Designing a nanobody against an ArsR/SmtB family transcription factor

The target is a metalloregulator ArsR/SmtB family transcription factor from Actinomycetes: MTTDNVTTVLAEFARVAKAMANPVRLHLLDLLSQAERNVEDLATAAGVPIGNTSAQLKVLRDAGLVCSRRDGTRIYYRLAGDDVASLYASLRQVTRRRSPEQESPRVVPLRAAASDATITREELLRRRGDGRTLLIDVRPAVEYVAAHIPGAVSIPVEDLRTRVEELPVGAEIVVYCRSSHCLLAREALWLLKSHGRCGRRLEEGMLEWRLQRLPLASGRPKPRRQLPVTPVREREHTAVRGA

The starting nanobody, numbered sequentially along its chain, is: DVQLVESGGGLVQAGGSLRLSCAASGFTFSSNAMYWGRQAPGKGREWVSGIDADGDETAYASSVKGRFTISRDNAKNTLYLQMNNLKPEDTALYYCVKPKRQQTNLYFPKPGDNYWGQGTQVTVSS

The predicted pose of the binder on its target:
């Protein structure tokens, strides 16, 4: 009987699972699912001192969940692969399904819950290129530069309040962020509503978009500008677009 | 009339490289996002890559990201696809694609809303 062989295999699984069993390390995986980052940026984004951040990254690296590379004097980290991203996404889904606390007022502010309206990925894909849908990425700009849904405009949540008036009046606004149930997108919907605009959030975010192997864009946000929709020229009342 | 003429396909060993070109005419090339699509034998068409009108934003299918590079030369009205580290599963007819409506920003259009070229065959032997 090979009970010792089975226990050895399970000990390896346990080692990987233990590397994930920490809120700071899960936060680092969440950030790295969005963009490759150096240690200083991760520490700032996670709200954790650089020394502790480095220690937590070492735990993740030793478990094979993240990789690093040197670029000059900086060391950048990334997820070791899409399988790690998938594992993290599954953990989020399992937890949300079995934890009513995730939708409680202690976690989701009432303003964000009251303004929540969604659109599916499938419906968004059917609407792309229709000249009416404005897709807004509300993540930090560094995450947008690394990868974003093609055609998305970068307006981080912290900038949205001052930039709402730049949004075309007739546009159907769709926002998205890091993953399903990301609070940034719910907050963005509240900000839009408080300025007289309506919008919907994509049910999923960049994590799920990437895992569905859909096309990814990258690159800097366009300089300070409202995103052109395909012009439906100034409309006369009697003019109707031909099919 | 819109014309999209692809070239640069051929037979190549796995691990090899090819560079595809698309000569475009009949529209304002520099005002349009442009795309590459492909169709493998017995399969439907799939998107490969896209580039916005000024070349600032690019997008790739996950299966080719890191191996393929889209670019454009607006002075020559030409779209390019550099394909490196080719694999047998990259074997397909490759199409240059322009949305029917003028679009400067990068969107992957709905299937029926595009002009497609005749395609150039890429065959990757193992």
């Amino acid at each position: 009987m090979t009970t010792d062989n089975v226990t050895t295999v399970l000990a390896e699984f346990a080692r990987v699972a233990k590397a994930m069993a920490n809120p700071v390390r899960l936060h680092l995986l969440d950030l790295l699912s969005q963009a490759e980052r150096n240690v200083e940026d991760l520490a700032t984004a996670a709200g954790v001192p650089i020394g502790n951040t480095s220690a937590q990254l070492k735990v993740l690296r030793d478990a094979g969940l993240v990789c690093s590379r040197r670029d000059g004097t900086r060391i950048y980290y990334r997820l070791a692969g899409d399988d790690v991203a998938s594992l993290y996404a599954s953990l989020r889904q399992v937890t949300r399904r079995r934890s009513p606390e995730q939708e409680s007022p202690r976690v989701v502010p009432l303003r964000a819950a009251a303004s929540d309206a969604t659109i599916t990925r499938e419906e968004l894909l059917r609407r792309r290129g229709d000249g009416r849908t404005l897709l807004i990425d509300v993540r930090p700009a560094v995450e947008y530069v690394a990868a974003h849904i093609p055609g998305a405009v970068s307006i981080p949540v912290e900038d949205l309040r001052t930039r709402v008036e730049e949004l075309p009046v007739g546009a159907e606004i769709v926002v998205y962020c890091r993953s399903s149930h990301c609070l940034l997108a719910r907050e963005a919907l509240w900000l839009l509503k408080s300025h007289g605009r309506c919008g919907r959030r994509l049910e999923e975010g960049m994590l799920e978009w990437r895992l569905q192997r859909l096309p990814l864009a990258s690159g800097r946000p366009k300089p300070r500008r409202q995103l052109p929709v395909t012009p439906v020229r100034e409309r006369e009342h009697t003019a109707v677009r031909g099919a | 009339d819109v014309q999209l003429v692809e070239s640069g396909g051929g037979l190549v060993q796995a691990g090899g490289s090819l560079r595809l070109s698309c000569a475009a005419s009949g529209f304002t090339f520099s005002s349009n996002a442009m795309y590459w699509g492909r169709q493998a034998p017995g399969k439907g068409r799939e998107w490969v890559s896209g580039i916005d009108a000024d070349g600032d934003e690019t997008a790739y299918a996950s299966s080719v990201k890191g191996r393929f590079t889209i670019s454009r030369d607006n002075a020559k009205n030409t779209l390019y696809l550099q394909m490196n580290n080719l694999k047998p599963e990259d074997t397909a007819l490759y199409y240059c694609v322009k949305p029917k409506r003028q679009q400067t920003n990068l969107y992957f259009p709905k299937p029926g809303d595009n002009y497609w070229g005749q395609g150039t065959q890429v065959t990757v032997s193992s």

All structures and binding outcomes here are computed predictions, not measurements.

Does T104E, in the binder's CDR3, make it a weaker binder? Yes, it is predicted to be much weaker. Thr104 has no steady contact with the target, yet with glutamate there the binder cannot be placed with confidence. The contacts do not explain why, and the starting sequence remains the working design.

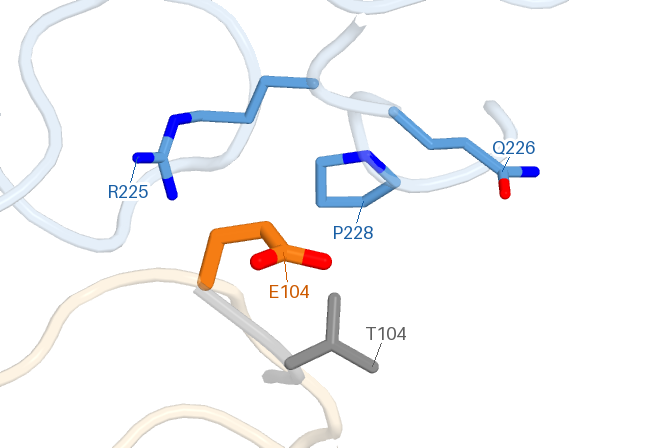
T104E near the target's Arg225, Gln226 and Pro228, with the old side chain gray, the new one orange and target residues blue. Only one of the repeated predictions is pictured each time, with dashes for its possible hydrogen bonds; the text follows the consensus of the predictions, so the two can differ.

Does D52Y/D56Y, in CDR2, help or harm binding? It harms predicted binding. The binder's Asp52 forms a salt bridge with the target's Lys222, which Asp56 only grazes, and the variant has no reliable pose. Trading negative charges for bulky, neutral rings probably suits this basic patch poorly.

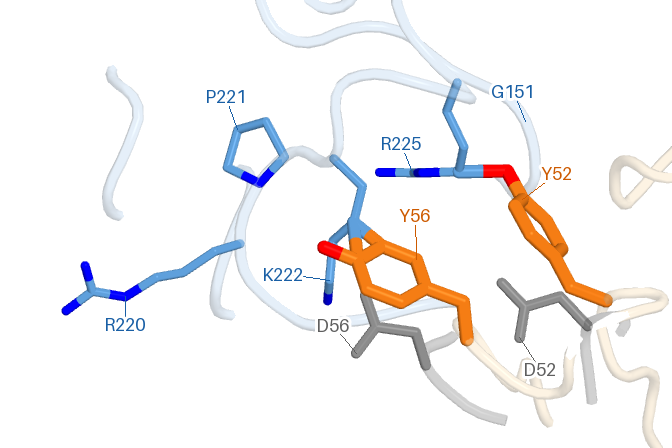
D52Y/D56Y near the target's Arg220, Lys222 and Arg225.

What would you expect from D52T/T58D/L106Q, spanning CDR2 and CDR3? Expect much weaker binding, with no dependable pose. Threonine cannot keep the salt bridge from the binder's Asp52 to Lys222. Aspartate replaces Thr58, whose backbone pairs with the target's Ser218, and polar glutamine replaces Leu106, which rests on the target's Pro150 and bonds through its backbone to Gly151. Any of these could be responsible.

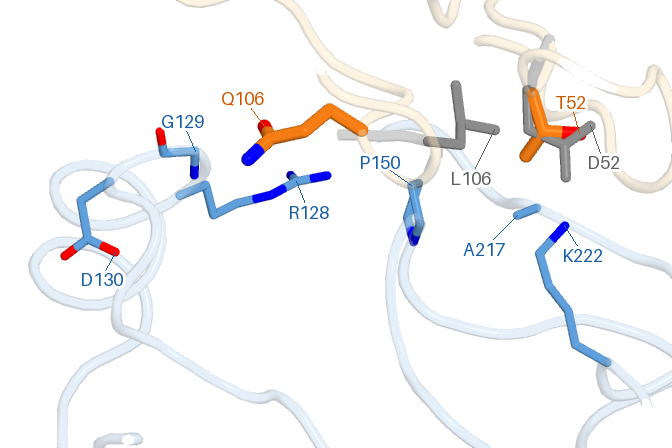
D52T and L106Q laid onto the earlier design's pose, near the target's Arg128, Pro150 and Lys222.

Is binding gained or reduced with L106F/Y107I, in CDR3? It is sharply reduced in the prediction, and the binder's placement becomes uncertain. The binder's Leu106 lies against the target's Pro150, while Tyr107 only brushes that area. Phenylalanine may be too bulky for the spot, although the isoleucine could also be at fault.

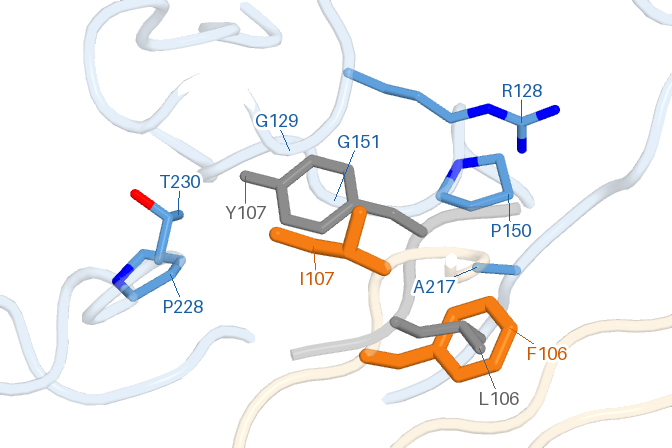
L106F/Y107I near the target's Arg128, Gly129, Pro150 and Gly151.

Would Q103S, in CDR3, weaken the binder? No, it is predicted to strengthen it. The binder's Gln103 just reaches the target's Gly129, and serine makes no steady contact, so any benefit seems indirect, perhaps from a smaller side chain letting the loop settle differently. The pose shifts, and the binder's Tyr107 now lies against the target's Arg128 and Gly129. Q103S enters the working design.

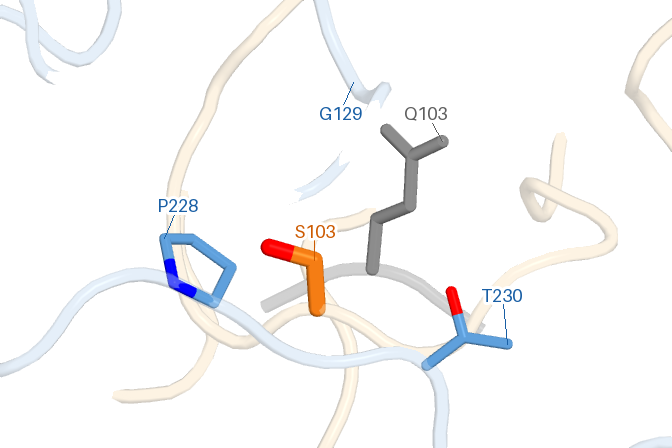
Q103S near the target's Gly129, Pro228 and Thr230.

Does Q102P/L106I/F108L, all in CDR3, help or harm? It harms modelled binding. Position 102 stays clear of the target, and Ile106 trades leucine's contact with the target's Pro150 for a backbone bond to Gly151. Leu108 keeps phenylalanine's partners on the target, Pro150 and Pro215, and adds Arg128 and Trp209. As the pose moves, however, the binder's Glu57 loses a hydrogen bond to the Gly151 backbone, and Arg101 no longer rests on Gly129. Reaching more residues need not mean a better fit.

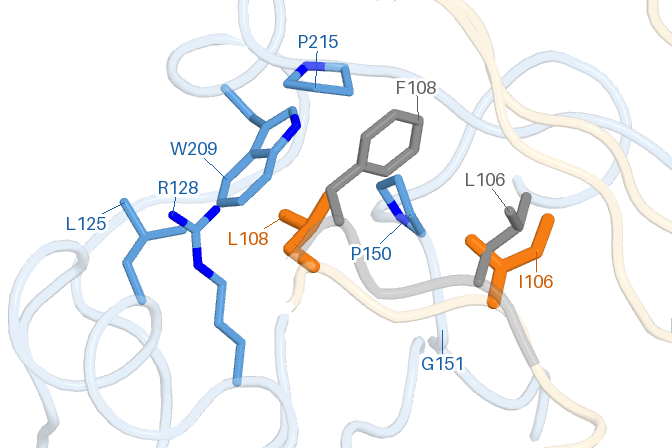
L106I and F108L near the target's Arg128, Pro150, Gly151, Trp209 and Pro215.

What should we expect from G26L/E57G/Q102K, touching each CDR? Expect far weaker binding and no trustworthy pose. The binder's Gly26 and Gln102 have no steady partners, but Glu57 hydrogen-bonds to the target's His148 and the Gly151 backbone and lies against Ala217. Glycine removes that whole side chain, making it the likeliest cause, though it is not tested alone.

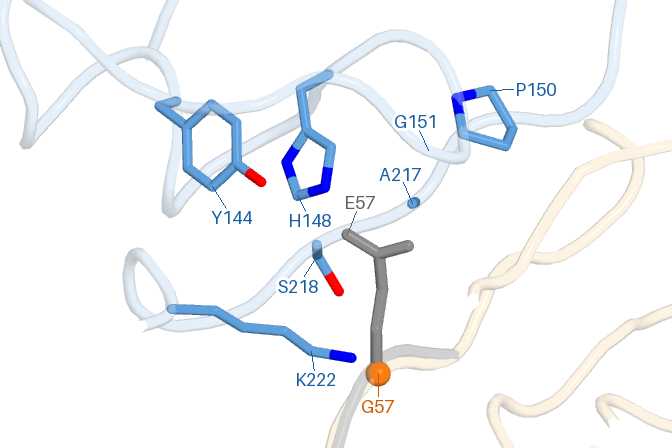
E57G laid onto the earlier design's pose, near the target's His148, Gly151 and Ala217.

Is binding gained or reduced with Y107K/F108I, in CDR3? Predicted binding is reduced. The binder's Lys107 only skims the target where tyrosine rests on Arg128 and Gly129, and it brings a positive charge near that arginine. Ile108 keeps the target's Pro150 but leaves Pro215 for Leu125, Arg128 and Ile149. The binder's Glu57 again loses its bond to Gly151. Charge repulsion, the missing rings or both may matter.

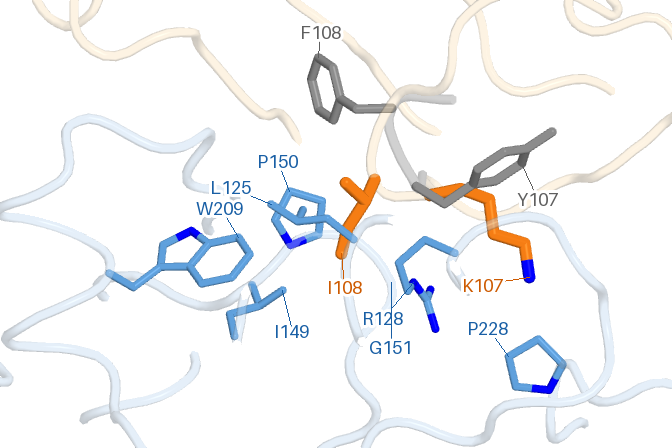
Y107K/F108I near the target's Leu125, Arg128, Ile149 and Pro150.

Does E57M/Y115M, in CDR2 and CDR3, make a weaker binder? Yes, a far weaker one by prediction, with no well-defined pose. The binder's Tyr115 has no steady target contact. Methionine roughly matches Glu57 in length but lacks the carboxylate that bonds to the target's His148 and Gly151. Together with the glycine variant, this suggests that position 57 needs its polar tip.

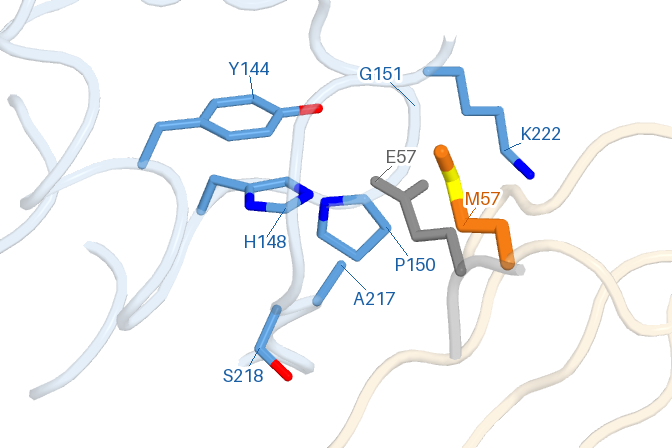
E57M near the target's His148, Gly151 and Ala217.

Does P99L/T104E/F108I, in CDR3, help or harm? It harms predicted binding severely. The binder's Glu104 gains a backbone hydrogen bond to the target's Arg225, and Ile108 still meets Pro150 and Pro215, but the shifted pose breaks the bond from Glu57 to Gly151. Position 99 stays away from the target, though losing its proline might reshape the loop. The contacts alone do not account for so large a drop.

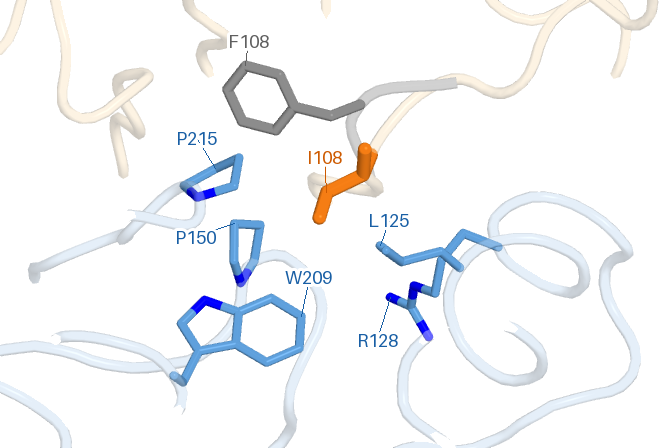
F108I near the target's Leu125, Pro150, Trp209 and Pro215.

What would you expect from A59T/R101N, in CDR2 and CDR3? Expect a large loss of binding, with no convincing pose. The binder's Ala59 sits against the target's Pro150 and Ala217, where branched threonine may not fit. Arg101 bonds to the backbone of the target's Gly129 and lies along Asp130, a reach that the shorter, uncharged asparagine may lack. The trial cannot separate these explanations.

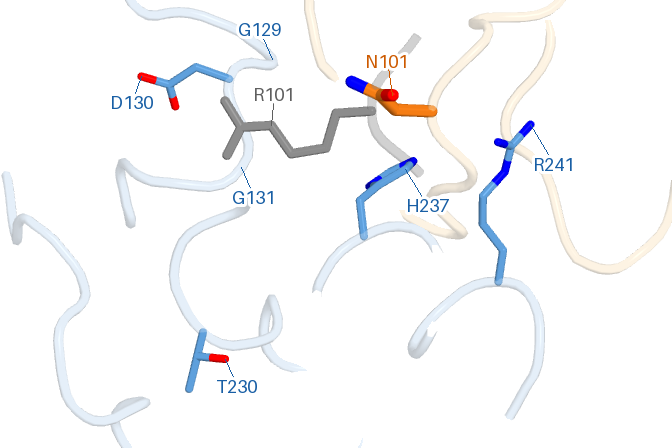
R101N near the target's Gly129, Asp130 and Gly131.

Is binding gained or reduced with G26D/L106I, in CDR1 and CDR3? Neither, as predicted binding is about unchanged. Position 26 makes no steady contact. The binder's Ile106 rests on the target's Pro150 as leucine does and adds a backbone bond to Arg128, while Asp54 finds the target's Arg224 in a shifted pose. A similar aliphatic side chain seems tolerated at 106, but the working design stays as it is.

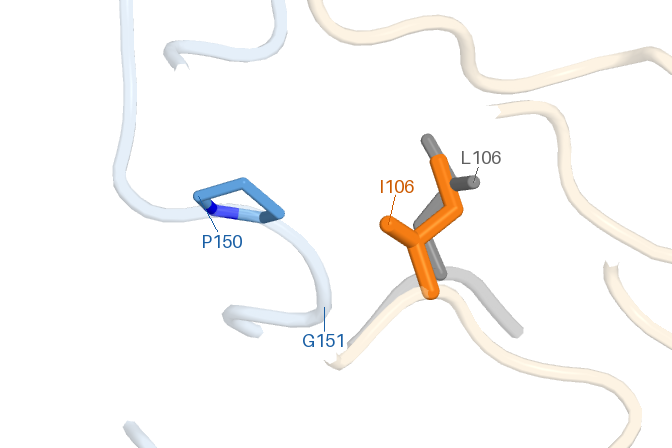
L106I beside the target's Pro150 and Gly151.

Would N105S/L106I/N114D, in CDR3, weaken binding? Yes, it is modelled as weaker. The binder's Ser105 grazes the target's Pro228 as asparagine does, Ile106 keeps Pro150, and position 114 has no steady partner. The pose moves, bringing Phe108 onto the target's Leu125 and easing Arg101 off Gly129. Since isoleucine appears tolerated in the previous trial, suspicion falls on the other substitutions, but the contacts give no clear cause.

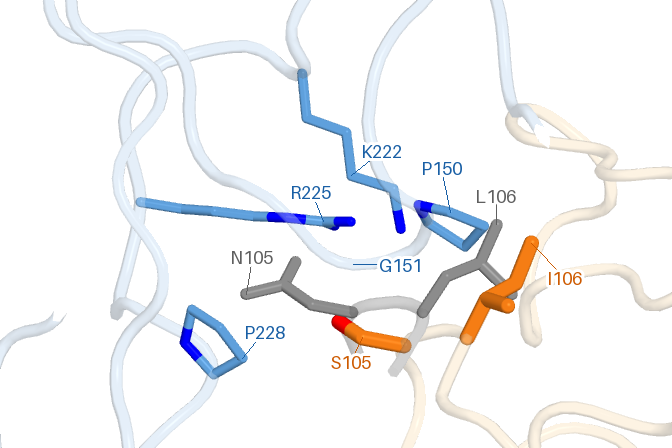
N105S and L106I near the target's Pro150, Gly151 and Pro228.

Does T58E/L106Y, in CDR2 and CDR3, help or harm? It does great harm to predicted binding. The binder's Glu58, like threonine in the working design, only brushes the target strand from Leu216 to Ser218. Tyr106 loses leucine's contact with the target's Pro150 and finds no replacement as the pose shifts. This echoes the phenylalanine variant and suggests that a ring fits poorly here, though neither is tested alone.

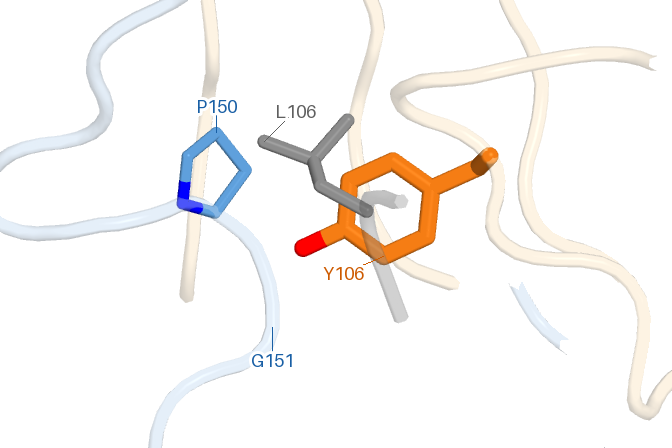
L106Y with the target's Pro150 and Gly151.

What should we expect from T58N/F108W/Y115L, in CDR2 and CDR3? Expect weaker binding. The binder's Asn58 pairs its backbone with the target's Ser218, Trp108 adds Arg128 to Pro150 and Pro215, and position 115 stays out of contact. Yet Glu57 loses its bond to the target's Gly151, as in every trial that replaces Phe108. The larger ring may nudge the binder out of its preferred seat.

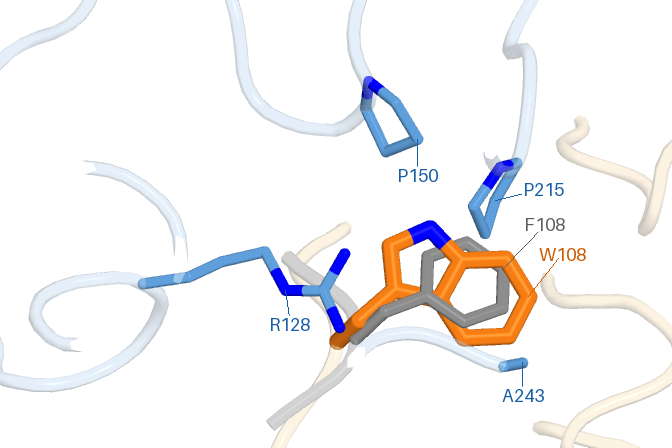
F108W near the target's Arg128, Pro150 and Pro215.

Is binding gained or reduced with Y107E/K110F, in CDR3? It is gained, according to the prediction. The binder's Glu107 touches the target's Arg128 and Gly129 more lightly than tyrosine does, and neither residue at 110 makes a steady contact. In the shifted pose, the binder's Asp54 forms a salt bridge with Lys222, and Ser62 rests on Arg213 and bonds to its backbone. Both substitutions make the loop more negative, which plausibly suits this arginine-rich surface. The working design takes both.

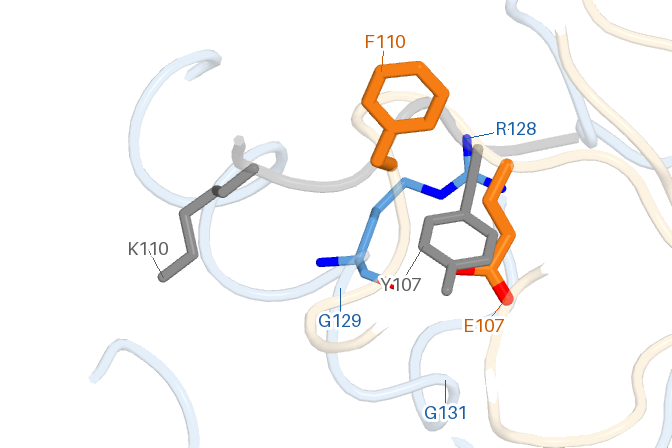
Y107E/K110F near the target's Arg128, Gly129 and Gly131.

Does T104E/N105G/L106V, in CDR3, make a weaker binder? No, it is predicted to make a stronger one. The binder's Glu104 forms a salt bridge with the target's Arg225, where threonine has no partner. Gly105 gives up a faint touch on Pro228, and Val106 pairs its backbone with Gly151, which leucine by now only grazes. The binder's Asp56 also gains a salt bridge to Lys222. Because T104E fares badly alone and with P99L/F108I, its value seems to depend on its neighbors, and flexible glycine or compact valine may help it reach the arginine. All these substitutions are kept.

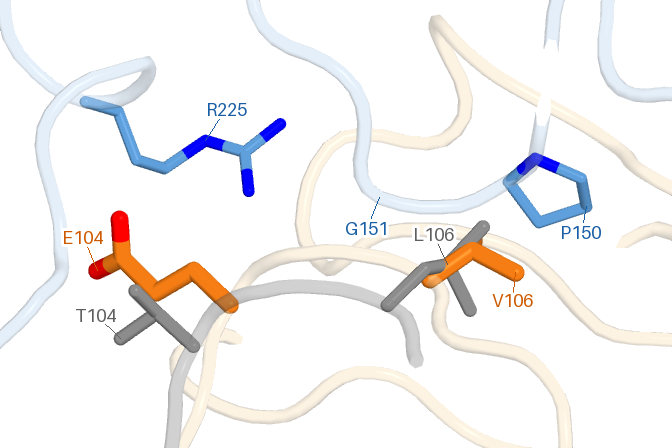
T104E and L106V near the target's Pro150, Gly151 and Arg225.

The best design carries Q103S/T104E/N105G/L106V/Y107E/K110F and is predicted to bind far better than the start, with a confidently modelled interface. Its sequence is: DVQLVESGGGLVQAGGSLRLSCAASGFTFSSNAMYWGRQAPGKGREWVSGIDADGDETAYASSVKGRFTISRDNAKNTLYLQMNNLKPEDTALYYCVKPKRQSEGVEFPFPGDNYWGQGTQVTVSS

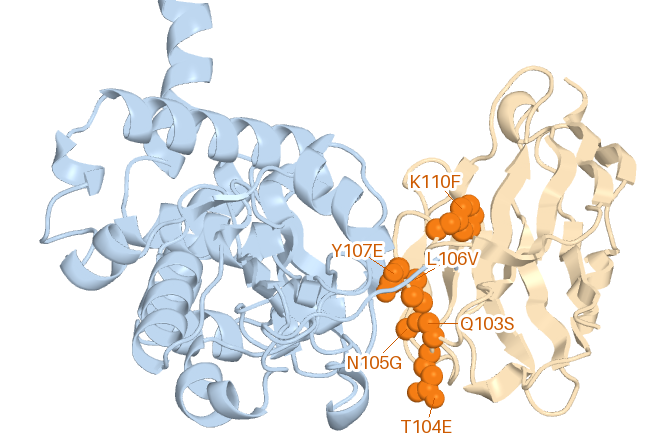
The whole final complex, with the target pale blue, the binder pale orange and side chains that differ from the start as orange spheres.

The predictions favor a binder whose Thr58 and Tyr60 pair their backbones with the target's Ser218 and Leu216, with Glu57 bonding to His148, a small Ala59 against Ala217 and Ser62 at Arg213. They favor phenylalanine at binder position 108, against the target's Leu125, Pro150 and Pro215, and a modest aliphatic residue at 106, beside Gly151. Acidic side chains suit the target's basic loop and neighboring helix, with the binder's Asp56 meeting Lys222, and Asp52 and, in a suitable CDR3, Glu104 meeting Arg225. Serine is preferred to glutamine at 103.

The predictions argue against removing the CDR2 acids, placing a ring at 106, adding positive charge at 107 or replacing Phe108, although each of these lessons comes from combined substitutions.